MazF, the toxin of the MazE–MazF pair, poses a twofold chemical problem at this site. Its strand edges present backbone groups that need hydrogen-bond partners, while a neighbouring helix presents greasy side chains bordered by glutamates. A binder has to accommodate both surfaces at once.

Target sequence: MTLFPYSDFSKTKRRPALILAVLPGENVIACQITSQPIINRYAISISPTDFTAGSLKKESKIRPEVTHTIERSVISYKVGSFTPEKVEEVIKKLVEILEE

Starting minibinder, 75 residues: MNEDERAVIALANAIINAFPDNPEVVKKAREFIKKVEKGEMSREEMAKELRDLWEEAKSNGGKPTGIVVYYSSSE

The predicted pose of the binder on its target:
């Protein structure tokens, strides 16, 4: 057992995301969140009242069209939780996108 | 597997995780995932079946949860 663990600060970007599902094994389903300007009609605004716990420092939007599977190991830390109503809004938008 | 199929499978899994106490929804979602993995469904068929699954899950009054995290994207 190593007595001197070290921290590694990667050059990779850290991005916020809504986790929609935890799968068996090492994978999760993640929906991207961004503070960048809206570039399409799918973006869902986030307000402080959408959190049951925690917050984001910057005004941000959910990008349901950027939803994909990531490995659990790339998750750095939890910042909070959304209300059930906001999660429902995101899932509804994802279904609508698939119907187009 | 194409992008539409990946998205549909991801959403079916999200529904399973949001409504874990509904065994009928979980069973239907898993059967649906298997059909999508076989490549036997059109985009329209996948979207319609996914919406039906979503509406059935909601009718049972479950409240989905979702955590917000930071994750590292590789360069």
């Amino acid at each position: 057992m190593t007595l001197f663990p070290y921290s590694d600060f990667s050059k990779t970007k850290r991005r916020p995301a809504l986790i929609l599902a935890v799968l068996p094994g090492e994978n999760v389903i993640a929906c991207q969140i961004t503070s960048q300007p809206i570039i399409n009609r799918y973006a869902i605004s986030i307000s402080p009242t959408d959190f049951t716990a925690g917050s984001l420092k910057k005004e941000s939007k959910i990008r349901p069209e950027v939803t994909h599977t990531i490995e659990r190991s790339v998750i750095s830390y939890k910042v909070g939780s959304f209300t059930p109503e906001k999660v429902e809004e995101v899932i509804k938008k994802l279904v609508e996108i698939l119907e187009e | 597997m194409n992008e539409d199929e990946r998205a549909v499978i991801a959403l079916a899994n999200a529904i399973i995780n949001a409504f874990p106490d509904n065994p009928e929804v979980v069973k239907k979602a898993r059967e649906f995932i298997k059909k999508v993995e076989k490549g036997e469904m059109s985009r329209e068929e996948m979207a319609k079946e996914l919406r039906d699954l979503w509406e059935e899950a909601k009718s049972n009054g479950g409240k989905p949860t979702g955590i917000v995290v930071y994750y590292s994207s590789s360069e």

The binder lays its first and third helices against the target's C-terminal helix and threads a strand, residues 66–73, between target strands. All structures here are modelled, and every verdict on binding is a prediction drawn from them rather than a measurement. Each mutant is made from, and compared with, the incumbent, the best design so far.

## Mutant 1: L50F and V68Y

Binder L50, in the third helix, touches target V95, while V68, in the strand, sits against target I33, F51, V79 and F82. The predicted effect is strongly negative. Both rings reach additional residues, but binder L11 and R51 lose helix contacts, suggesting that the bulk disturbs the fit.

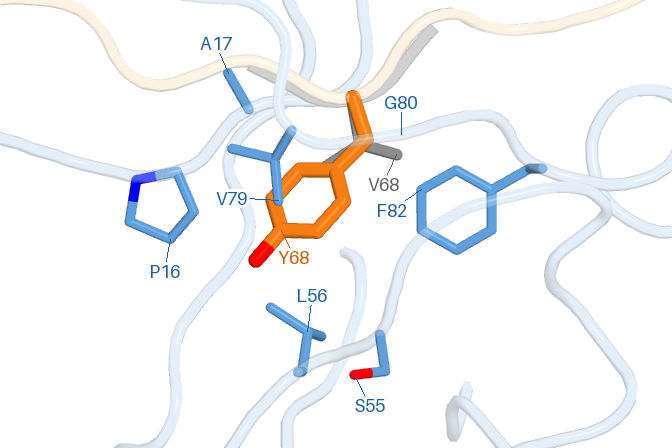
V68Y near target P16, L56, V79 and F82, with the old side chain gray, the new one orange and target residues blue. In every panel, a dashed line is a polar contact in that particular model; the description keeps to bonds found in a majority of the models.

## Mutant 2: L50E and V68I

The same positions, facing target V95 and the hydrophobic cluster, now take an acid and a slightly larger branched residue. Again the predicted effect is strongly negative. E50 puts a charge against target V95, and I68 loses target I33; either could be costly.

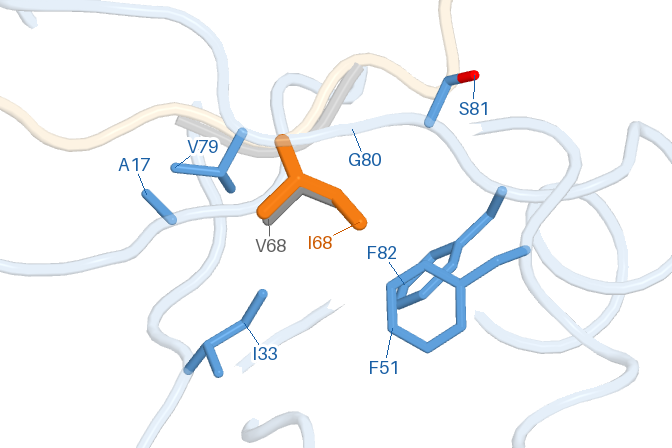
V68I among target I33, F51, V79 and F82.

## Mutant 3: L11I and S72E

In the first helix, L11 contacts target L94 and L98; strand residue S72 hydrogen-bonds to target S76 and the V74 backbone. The predicted effect is large and positive, making this the incumbent. I11 keeps both leucine contacts, while E72 trades the S76 bond for a salt bridge with target R14. That charge pair is a plausible cause, though neither change is tested alone.

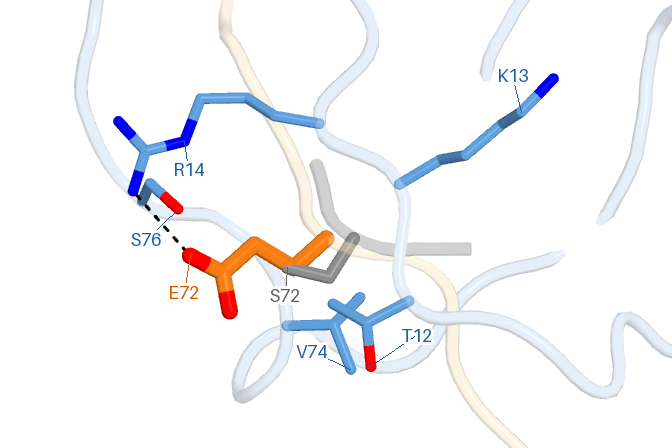
S72E beside target R14, V74 and S76.

## Mutant 4: A47R and I67W

A47, in the third helix, touches target L98 and E99; strand residue I67 lies against target I19 and K78. Together the changes have a negative predicted effect. W67 gains no partners, and R47 bonds to the target L98 backbone as binder R43 loses that bond, so the added bulk apparently buys little.

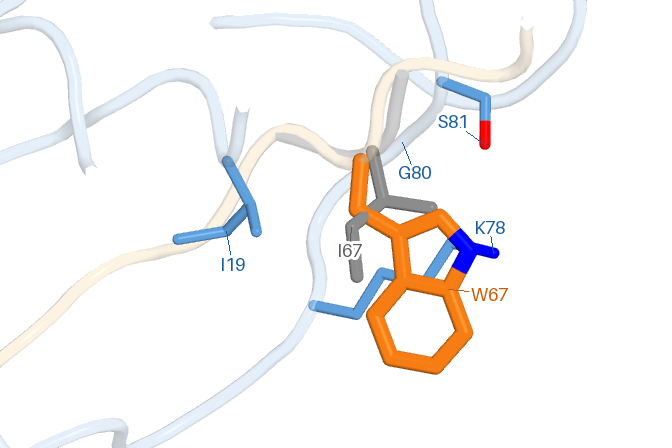
I67W next to target I19 and K78.

## Mutant 5: R51Q and W54F

Along the third helix, R51 forms a salt bridge with target E99, and W54 covers target E88, I91, K92 and V95. The predicted effect comes out negative. Glutamine gives up the charge pair and the smaller ring no longer reaches V95, both plausible losses.

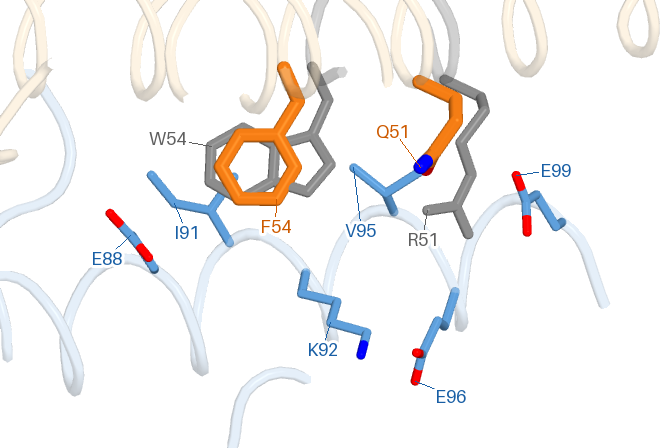
R51Q and W54F facing target E88, I91, V95 and E99.

## Mutant 6: V69G and S74K

Strand residue V69 rests on target I19 and I75, whereas loop residue S74 only grazes target K11 and T12. A large negative effect is predicted. K74 stays peripheral, and G69 keeps its backbone bond but loses the packing. Glycine's missing side chain and flexibility are the likelier culprits.

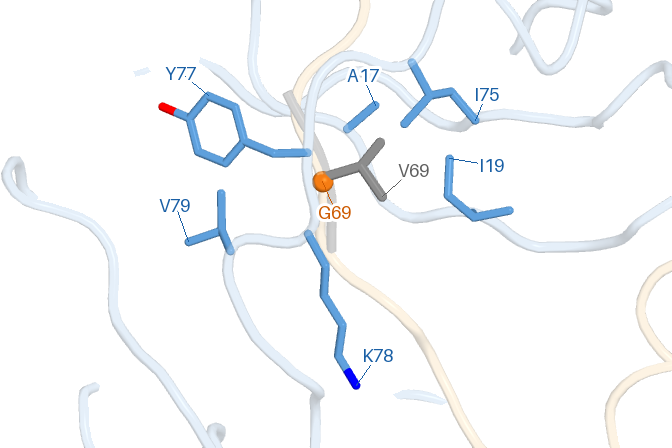
V69G near target A17, I19 and I75.

## Mutant 7: E3D and S74D

E3, in the first helix, has no lasting target contact, and S74 sits at the rim. The predicted effect is neutral, and the incumbent stays. Neither aspartate engages the target consistently, which probably explains the indifference.

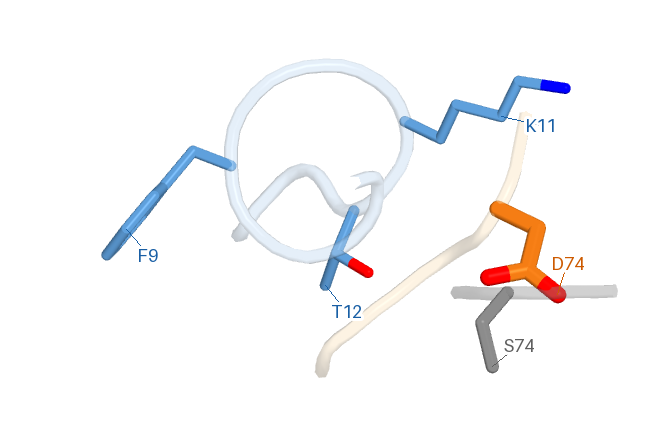
S74D near target F9, K11 and T12.

## Mutant 8: V68N and V69E

These adjacent valines fill the target's F82 cluster and cover its I19 and I75, respectively. Replacing both gives a negative predicted effect. The binder shifts: N68 bonds to the target F82 backbone, and E69 to the I19 backbone and the charge of K78. These polar contacts seem not to repay the lost hydrophobic packing.

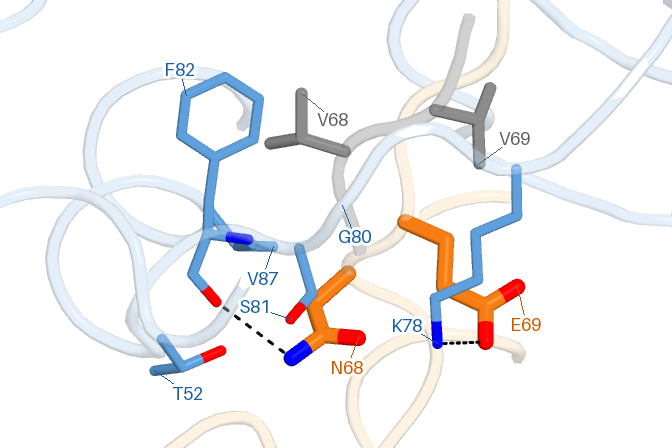
V68N and V69E near target K78 and F82, with the old binder laid onto the new pose.

## Mutant 9: G66H and E75H

G66 opens the strand with a backbone bond to target F82; terminal E75 merely brushes target D8. Here the predicted effect is strongly negative. Both histidines make only glancing contact, and the F82 bond disappears, perhaps because a side chain at 66 hinders strand pairing.

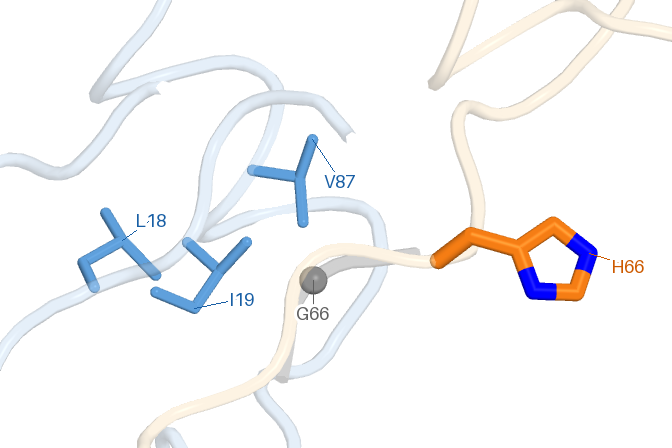
G66H near target L18, I19 and V87.

## Mutant 10: V69E and Y70D

Beside V69, which covers target I19 and I75, Y70 spreads over target R14, R15, P16, L56, Y77 and V79. The pair has a large negative predicted effect. D70 forms a salt bridge with R14 but packs only there and on Y77, while E69 lies against the two isoleucines. Burying charge along this strand is probably expensive.

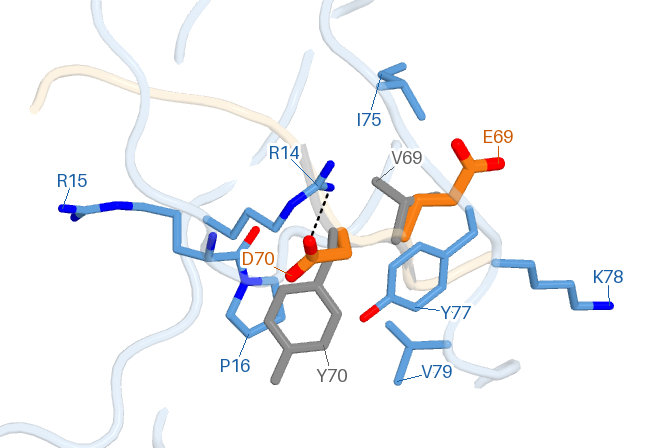
V69E and Y70D among target R14, I75, Y77 and K78.

## Mutant 11: N17M and G66N

N17, in the first helix, bonds to the target L20 backbone, and G66 to that of F82. The predicted effect is negative. M17 exchanges its hydrogen bond for packing on target I19, A21 and V22. N66 touches more of the target but loses the backbone-to-backbone pairing, as histidine did, which may outweigh its gains.

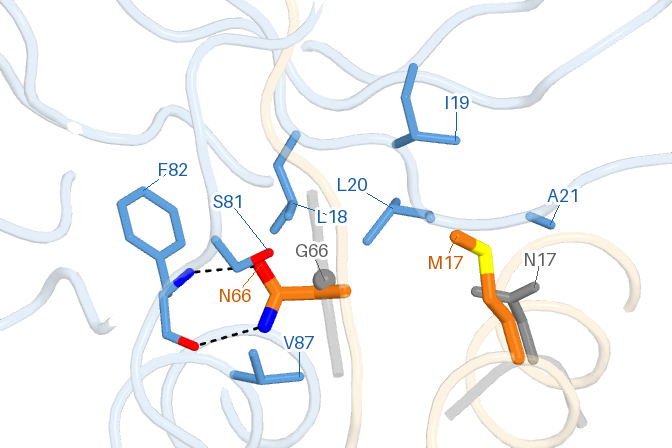
N17M and G66N around target I19, A21, S81 and F82.

## Mutant 12: R43W and E72F

R43, in the third helix, bonds to the target L98 backbone, and E72 pairs with target R14. With aromatics at both, the predicted effect is sharply negative. W43 scarcely reaches L98, and F72 packs against R14 without balancing its charge. The loss of both polar anchors is the likely reason.

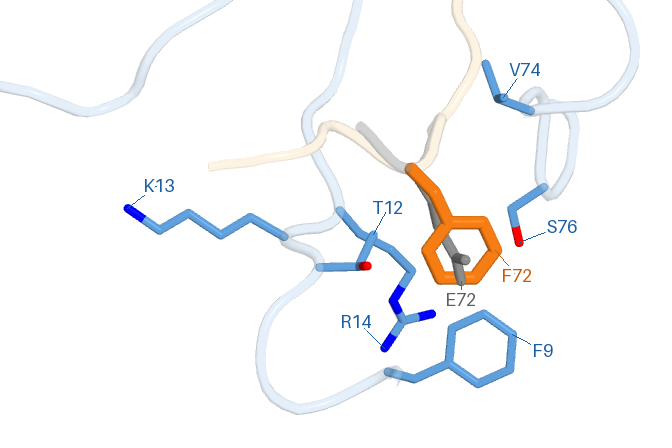
E72F beside target T12, R14 and S76.

## Mutant 13: V69H and Y71D

V69 and Y71 both touch target I75 and bond to the backbones of target A17 and R15, respectively; Y71 also packs on target R15, A17, I70 and V74. The predicted effect is large and negative. Both backbone bonds vanish, H69 packs only on target Y77, and D71 hardly engages. These side chains may help hold the strand in place.

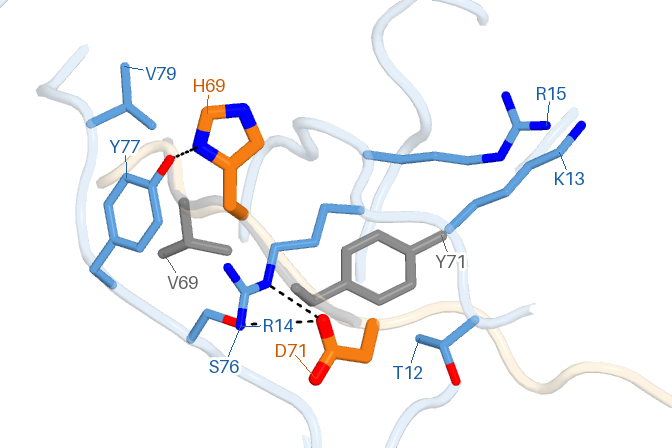
V69H and Y71D near target R14, S76 and Y77.

## Mutant 14: E3T and V68Y

E3 has no steady partner, while V68 occupies the cluster around target F82. A strongly negative effect is predicted. T3 remains uninvolved, but Y68 loses its packing and backbone bonds, and binder E72 loses its salt bridge. This points to tyrosine fitting poorly at 68, although mutant 1 accommodated it differently.

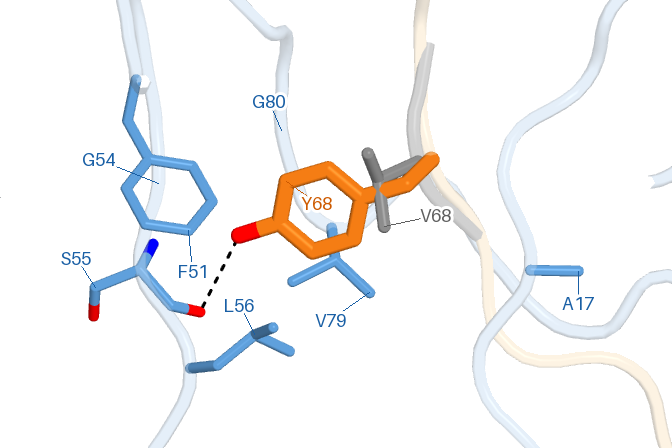
V68Y near target A17, F51, V79 and G80.

## Mutant 15: A14I and Y70V

A14, in the first helix, touches only target L20, whereas Y70 spans a broad patch including target P16, L56 and V79. The predicted effect is positive, and this becomes the incumbent. I14 extends to target I29 and I91; V70 keeps its backbone bonds and packs on target R14 and Y77. Better hydrophobic filling or valine's preference for strands could be responsible. Unlike aspartate, valine shrinks position 70 without adding charge.

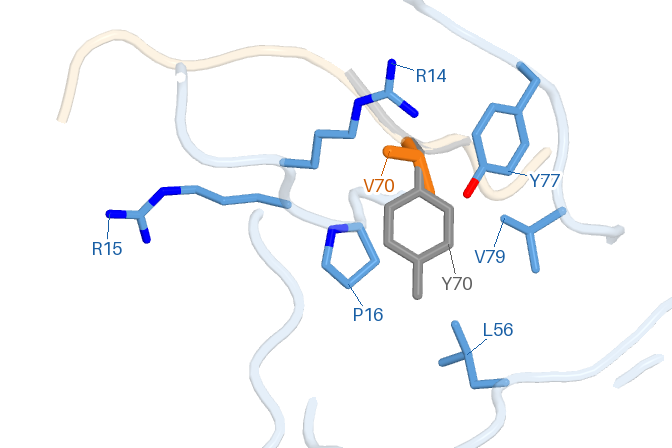
Y70V among target R14, P16, L56 and Y77.

## Mutant 16: I15P and P64G

I15, in the first helix, skims target I91, and loop residue P64 nestles against target P84, V87 and E88. The predicted effect is heavily negative. Neither replacement holds a contact. Proline probably distorts the helix, while glycine may loosen the approach to the strand.

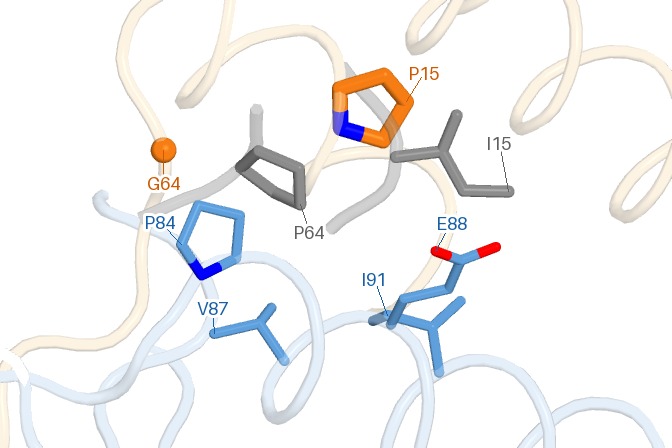
I15P and P64G near target P84, V87, E88 and I91.

## What the target wants

The best design is mutant 15, carrying L11I, A14I, Y70V and S72E, with predicted binding far better than the start and a confidently modelled interface.

Final sequence: MNEDERAVIAIANIIINAFPDNPEVVKKAREFIKKVEKGEMSREEMAKELRDLWEEAKSNGGKPTGIVVVYESSE

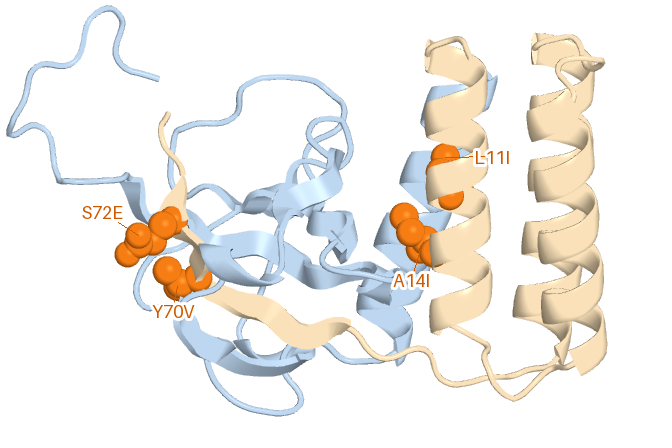
The final complex, with the target pale blue, the binder pale orange and side chains differing from the start as orange spheres.

The predictions favor a fully paired binder strand with glycine at 66, isoleucine at 67, valines at 68 and 69, an uncharged residue such as valine at 70, and tyrosine at 71. Against the target's hydrophobic helix face, they favor isoleucines at binder positions 11 and 14, leucine at 50, tryptophan at 54 and proline at 64. Charge is favored at the margins: binder E72 against target R14, R51 against target E99, and R43 at the target helix's end. Binder positions 3 and 74 look tolerant.

They disfavor bulk at 66–68, polar replacements for the strand's hydrophobic residues, glycine at 64 or 69, and proline within the first helix, even where new contacts appear. Because the changes came in pairs, each single-position preference remains an inference.